Substitutions in a minibinder against a COQ10 START domain protein

How does a helical binder grip a surface that offers few polar side chains to pair with? This is the problem posed by a site on the coenzyme Q-binding protein COQ10 START domain-containing protein from Gammaproteobacteria. A helical stretch rich in leucine, valine and other nonpolar residues lies beside two strands and their connecting loop, with a lysine and an arginine supplying the only charges. Every structure here, and every gain, loss or lack of change, is a computational estimate rather than a measurement.

Target sequence: MSAVREIRKSVVVAHRAEEMFSLVNDVESYPQFLPWCASARVLQQDDSVMLASLDMAMAGLHKRVTTRNLLEPHRRVELRLVEGPFSRFHAVWTFDDLGEAAARPQTRVGFHIAYALAGRLLGMALGPVLGVVADGLVDSFCRRADALHGRR

Starting binder sequence: SMSVKSRLRLLIRRSTALIAKFEEVVSKMDVTEEDAEPLEMIKKMIKFILRRSQSLLEAEESGTSTLTEEEAEEKVEMIDTLMESIEEVVEELQ

Predicted structure:
Amino acid sequence: MSAVREIRKSVVVAHRAEEMFSLVNDVESYPQFLPWCASARVLQQDDSVMLASLDMAMAGLHKRVTTRNLLEPHRRVELRLVEGPFSRFHAVWTFDDLGEAAARPQTRVGFHIAYALAGRLLGMALGPVLGVVADGLVDSFCRRADALHGRR
Amino acid sequence: SMSVKSRLRLLIRRSTALIAKFEEVVSKMDVTEEDAEPLEMIKKMIKFILRRSQSLLEAEESGTSTLTEEEAEEKVEMIDTLMESIEEVVEELQ
């Protein structure tokens, strides 16, 4: 049984909470800026729930991950596993509006993920690599936000 | 610190050696049905490191890389992390 890995990241960015929420929720854009994401599709969506499927291509392996994303507009995205190579999976994005500093919007972007891969050997090999990917997610979205909206 | 090219050359040597070591270790195992697929995935991961390192090195040496220095260093760091993880797995299989 694979060990559960847990990663928490938080950063304050000079972008609006709605901008950061919209970027994270624009799942079909992920292949444009996340190298590990070969394709992404929104299968179903309403105002509070999105069913999304990603084809991950990393470390020479291809794996599909499908999540049910619980949406709190501009504030939170919670990801629950529907299908994928995990025995445990739960992730949460948070977007905390901090108002303005020096006439620039300020948002605290938080990311928390807990996961375990199904299978001992694969968990040992891929667990740390997924940890590095997860550690870099916030930075990747921040860089994408800067590219789309300009650094403020 | 080592240049991106030097790090890539080292990764190519390390992954080439690890493929041979992995095949030797697996040849001496009583591979169960449950372990066969994970072991094949690990082999694919080592081959990925080799091929990706070779591709990045070729692009650097030929001047066709479109990566900034920072981008290249980030990619090499990710490959290095994967390499270390797999080296530990193979060591534990011995």
């Amino acid at each position: 049984m694979s060990a559960v890995r847990e990663i928490r990241k938080s950063v304050v960015v000079a972008h609006r909470a709605e901008e950061m929420f919209s970027l994270v929720n624009d799942v079909e854009s992920y292949p444009q800026f996340l190298p590990w994401c070969a394709s992404a599709r929104v299968l179903q969506q309403d105002d509070s729930v999105m069913l999304a499927s990603l084809d991950m291509a990393m470390a020479g392996l291809h794996k599909r991950v499908t999540t049910r994303n619980l949406l709190e507009p501009h504030r939170r995205v919670e990801l629950r596993l529907v299908e994928g190579p995990f025995s445990r999976f739960h992730a949460v994005w948070t977007f905390d509006d901090l108002g303005e500093a020096a006439a620039r919007p300020q948002t605290r972007v938080g990311f928390h993920i807990a996961y375990a891969l199904a299978g001992r050997l694969l968990g040992m090999a891929l667990g740390p690599v997924l940890g590095v990917v997860a550690d870099g997610l916030v930075d990747s979205f921040c860089r994408r936000a800067d590219a789309l909206h300009g650094r403020r | 610190s080592m240049s991106v090219k030097s790090r890539l050359r080292l990764l190519i040597r390390r992954s080439t050696a690890l493929i041979a070591k992995f095949e030797e270790v697996v040849s001496k195992m009583d591979v169960t049905e449950e372990d066969a697929e994970p072991l094949e995935m690990i082999k694919k991961m080592i081959k990925f490191i080799l091929r990706r390192s070779q591709s990045l090195l070729e692009a650097e040496e030929s001047g066709t890389s479109t990566l900034t220095e920072e981008e290249a260093e980030e990619k090499v760091e990710m490959i290095d992390t994967l390499m270390e993880s797999i080296e530990e797995v193979v060591e534990e299989l011995q």

The 94-residue binder meets the target through its helices 2 and 3. Each variant is made from, and compared with, the current lead, which at first is the starting design. All substitutions are in the binder.

1. Q: What does Leu82Lys do in helix 3?

A: It is predicted to diminish binding. Leu82 only grazes target Ala59 and Val129, but lysine keeps no stable contact, and binder Ser85 loses its hold on target Pro128. A charge is probably a poor match for these nonpolar surroundings.

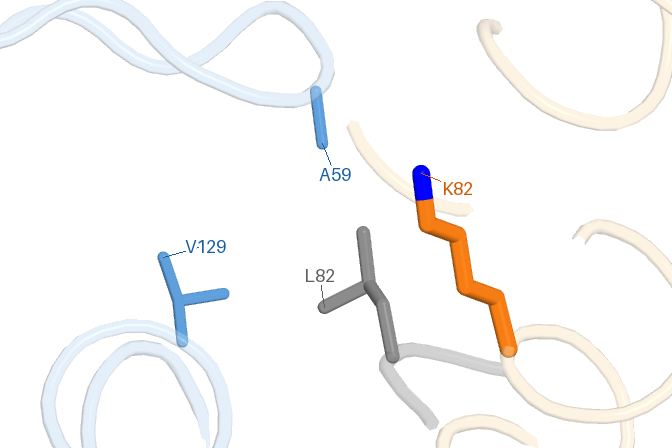
Leu82Lys near target Ala59 and Val129, with the old side chain gray, the new one orange and target residues blue. Dashes in these pictures mark polar contacts in a single prediction; the text goes by what most predictions agree on, which may be fewer bonds.

2. Q: How does Met45Leu, in helix 2, fare?

A: Predicted affinity rises sharply, and this variant becomes the current lead. Methionine lies against target Ala59, Leu61 and Ala125, whereas leucine meets Pro128 and Val129. Binder Leu82 also gains contact with target Val132. The shorter, branched side chain may seat the binder more snugly against the target's helical stretch.

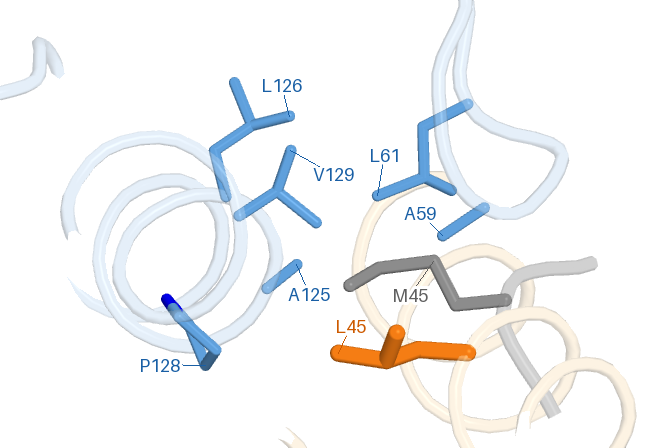
Met45Leu with target Ala59, Leu61, Ala125, Pro128 and Val129.

3. Q: What follows from Asp35Leu in helix 2?

A: The substitution is computed to be strongly unfavorable. Both side chains rest against target Leu121, but the salt bridge from binder Glu37 to target Lys63 disappears. That loss may contribute, and a nonpolar neighbor evidently does not guarantee that a nonpolar replacement helps.

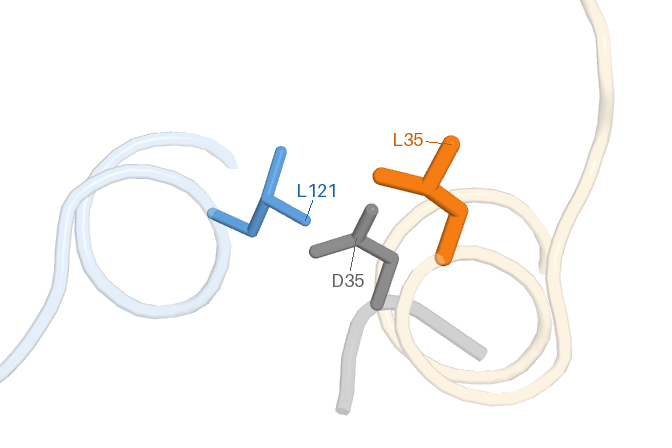
Asp35Leu beside target Leu121.

4. Q: What is the effect of Leu45Ala?

A: Predicted affinity falls steeply. Leucine's contacts with target Pro128 and Val129 give way to a glancing touch on Ala59. Binder Ile86 and Val89 pick up Pro128, but apparently cannot make up for the missing bulk.

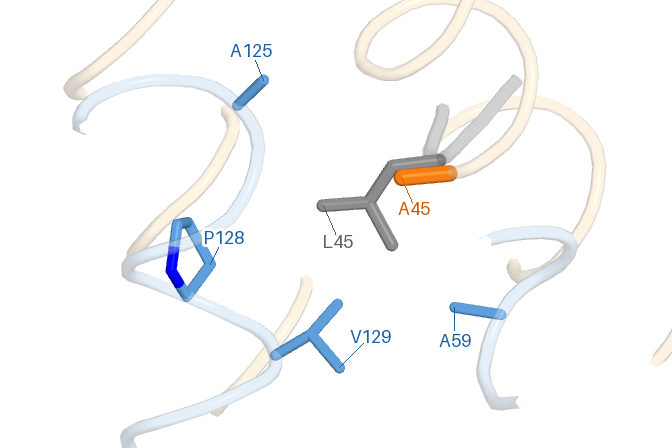
Leu45Ala with target Ala59, Ala125, Pro128 and Val129.

5. Q: How does Phe48Trp + Lys75Glu compare?

A: The pair is predicted to boost binding, and both substitutions are carried forward. In helix 2, tryptophan leans on target loop residue Ala59, as phenylalanine does. Position 75 in helix 3 has no lasting target contact either way, and binder Met78 loses target Val132. These contacts do not explain the gain, and neither substitution can be credited alone.

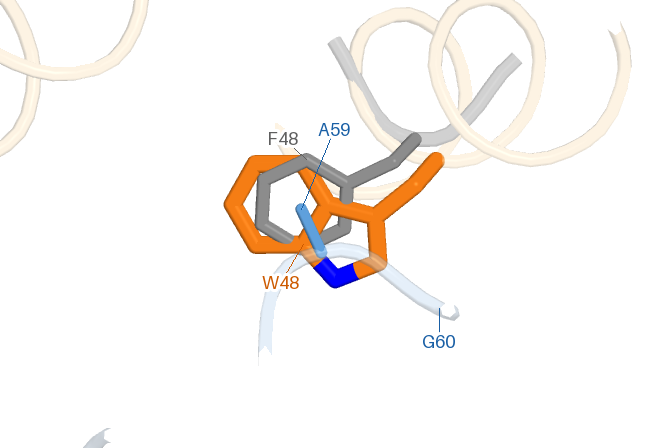
Phe48Trp beside target Ala59 and Gly60.

6. Q: What happens with Thr81Val + Met83Leu in helix 3?

A: Predicted affinity falls. Position 81 just brushes target Val132 before and after, while neither residue at 83 engages the target. The contacts offer no clear cause.

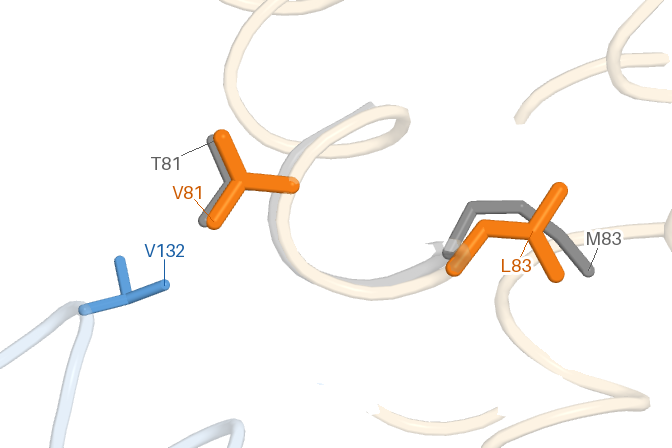
Thr81Val + Met83Leu, with target Val132.

7. Q: What does Glu37Gln + Thr81Trp do?

A: This combination is computed to be unfavorable. Tryptophan spreads over target Pro128, Gly131 and Val132, and binder Met78 regains Val132. In helix 2, however, neutral glutamine replaces the salt bridge to target Lys63 with only a faint contact. The lost charge pair may outweigh the added packing, though the two effects are not separated.

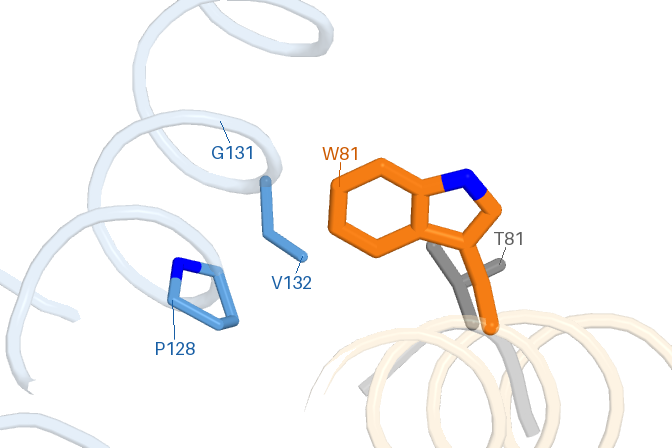
Thr81Trp with target Pro128, Gly131 and Val132.

8. Q: How does the design respond to Met41Val in helix 2?

A: It suffers a large fall in predicted affinity. Methionine spans both parts of the site, reaching target strand residues Leu61 and Lys63 and helical residues Leu122, Ala125 and Leu126. Valine keeps only Leu61 and Ala125, and binder Leu45 loses target Pro128, although Met78 regains target Val132. Valine seems too short for this space.

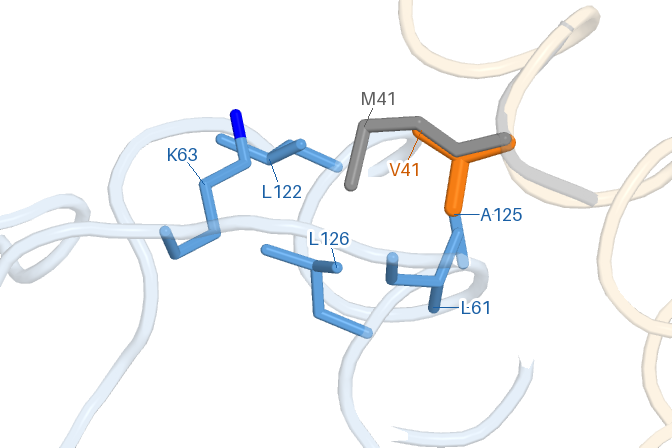
Met41Val among target Leu61, Lys63, Leu122, Ala125 and Leu126.

9. Q: What comes of Ile42Leu in helix 2?

A: It is predicted to diminish binding greatly. Both isomers sit against target Ala125, but binder Leu45 loses target Pro128. Moving the side chain's branch may disturb the neighboring fit, which suggests that shape matters even when size is unchanged.

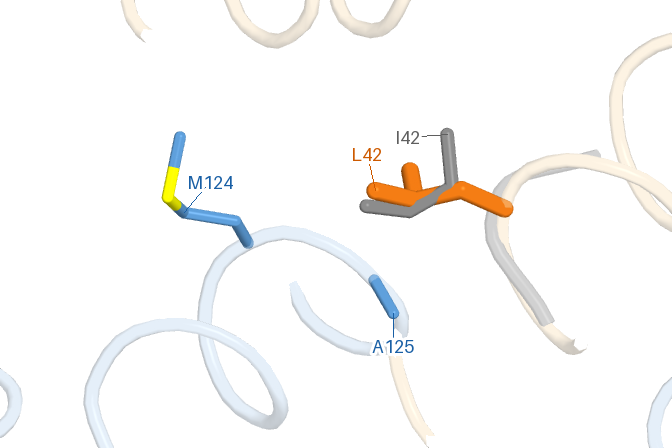
Ile42Leu near target Met124 and Ala125.

10. Q: How does Leu39Val + Ile42Val, both in helix 2, fare?

A: The result is computed to be highly unfavorable. Position 39 lets go of target Leu121, while Val42 still meets Ala125. Contacts from binder Leu45 to target Pro128 and from binder Glu92 to target Met124 also vanish. Shortening both side chains plausibly loosens the wider interface, but each one's share is unknown.

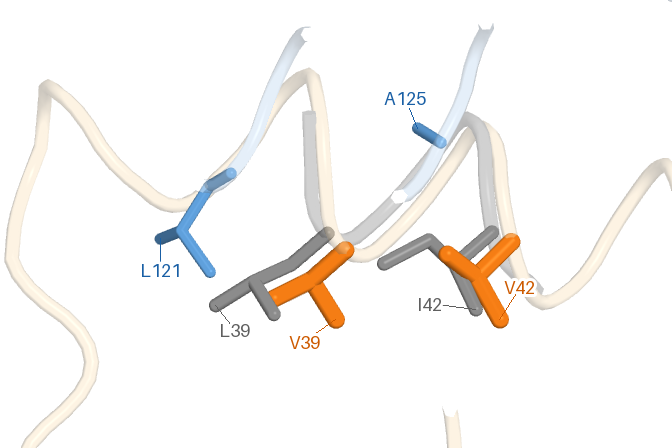
Leu39Val + Ile42Val with target Leu121 and Ala125.

11. Q: What is the effect of Met41Gln?

A: Predicted affinity falls. Glutamine merely skims target Leu61, Ala125 and Leu126, in place of methionine's broad packing, although binder Met78 again picks up target Val132. Taken with valine, this suggests that position 41 needs both reach and nonpolar character.

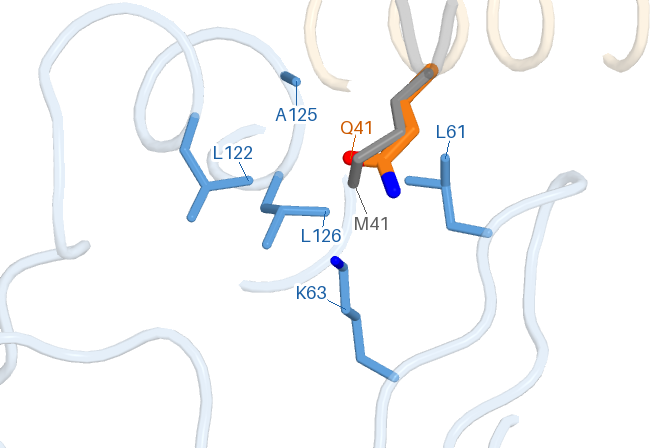
Met41Gln among target Leu61, Lys63, Leu122, Ala125 and Leu126.

12. Q: What happens with Leu45Ala + Ile86Tyr?

A: Together they are predicted to boost binding, and the variant becomes the current lead. In helix 3, Ile86 makes only marginal contact with target Met124 and Pro128, whereas tyrosine presses against Ala125 and Pro128 and hydrogen-bonds to the Ala125 backbone. Ala45 trades target Pro128 and Val129 for Leu61, and binder Glu92 gains a salt bridge to target Arg120. Since Leu45Ala alone is strongly unfavorable in the predictions for an earlier lead, tyrosine probably compensates, perhaps using room that alanine frees. Tyrosine alone is untested.

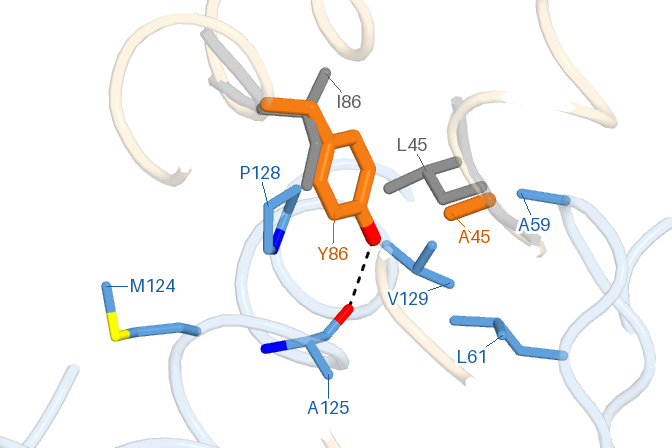
Leu45Ala + Ile86Tyr with target Leu61, Met124, Ala125, Pro128 and Val129.

13. Q: What does Leu82Ala do?

A: Predicted affinity falls markedly. In the current lead, Leu82 nestles against target Pro128, Val129 and Val132, while alanine scarcely reaches Pro128 and Val132. Like the lysine result, this points to a need for nonpolar bulk here.

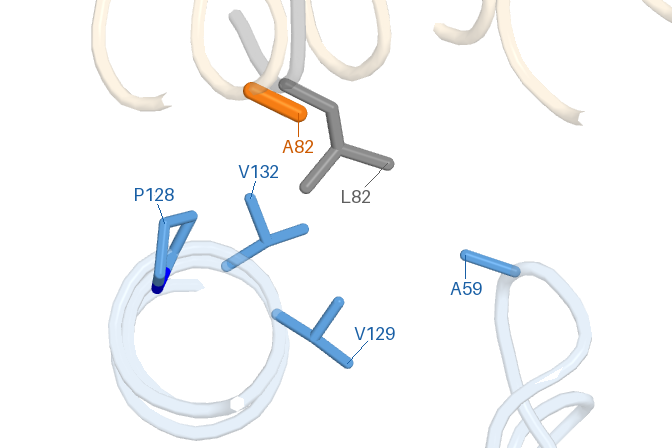
Leu82Ala with target Ala59, Pro128, Val129 and Val132.

14. Q: How does Pro38Val + Ile42Thr, in helix 2, compare?

A: Predicted binding is about unchanged, and the current lead stays. Valine keeps proline's contacts with target Leu121 and Leu122, and threonine retains Ala125 but not Met124. Binder Lys44 gains target Gly60 and Leu61, while binder Met41 loses Leu61 and both salt bridges break. Gains may offset losses, so this does not show that threonine alone is tolerated.

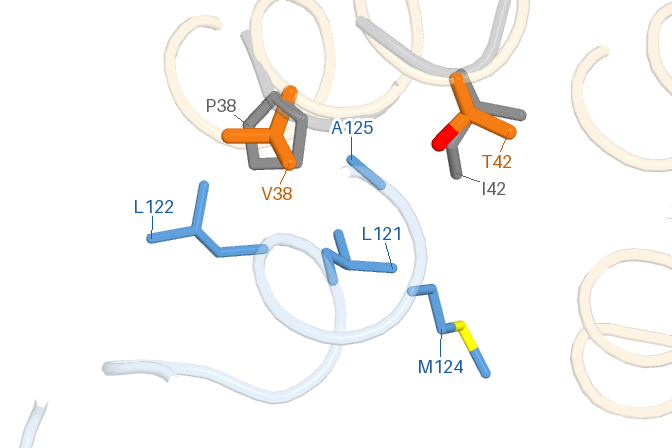
Pro38Val + Ile42Thr with target Leu121, Leu122, Met124 and Ala125.

15. Q: What follows from Val4Ile + Ser6Asp in helix 1?

A: The pair is computed to be roughly neutral and is not kept. Neither position has a stable target contact before or after, which fits the lack of change.

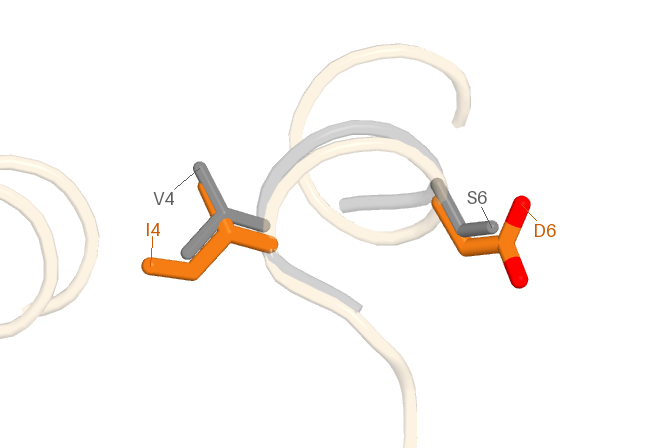
Val4Ile + Ser6Asp, with no target residue close enough to be drawn.

The best design overall is variant 12, which differs from the start by Met45Ala + Phe48Trp + Lys75Glu + Ile86Tyr. Its predicted binding is far better than that of the start, and its interface is modelled with confidence.

Final binder sequence: SMSVKSRLRLLIRRSTALIAKFEEVVSKMDVTEEDAEPLEMIKKAIKWILRRSQSLLEAEESGTSTLTEEEAEEEVEMIDTLMESYEEVVEELQ

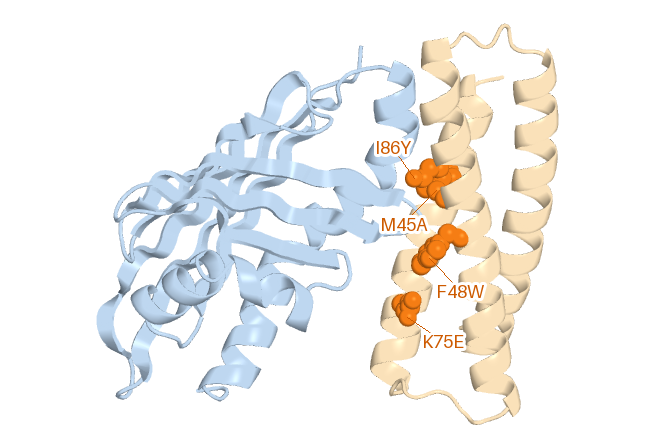
The whole final complex, with the target pale blue, the binder pale orange and side chains that differ from the start as orange spheres.

For this target, the predictions favor a closely fitted nonpolar face on two helices. Binder position 41 calls for a long nonpolar side chain such as methionine, linking the target's strand and helical residues, and position 82 for leucine against target Pro128, Val129 and Val132. Bulk near target Pro128 can come from binder Leu45 or, in the best design, from Tyr86 paired with Ala45, which adds a backbone hydrogen bond.

The predictions also favor keeping binder Asp35, Leu39 and Ile42 along target Leu121 to Ala125, and Trp48 by the target loop, though Trp48 is tested only with Glu75. Binder Glu37 and Glu92 complement target Lys63 and Arg120, although one variant loses both bridges at little net predicted cost. The changes to avoid are lysine or alanine at 82, a short or polar residue at 41, leucine at 35 or 42, valine at both 39 and 42, and alanine at 45 without compensating bulk.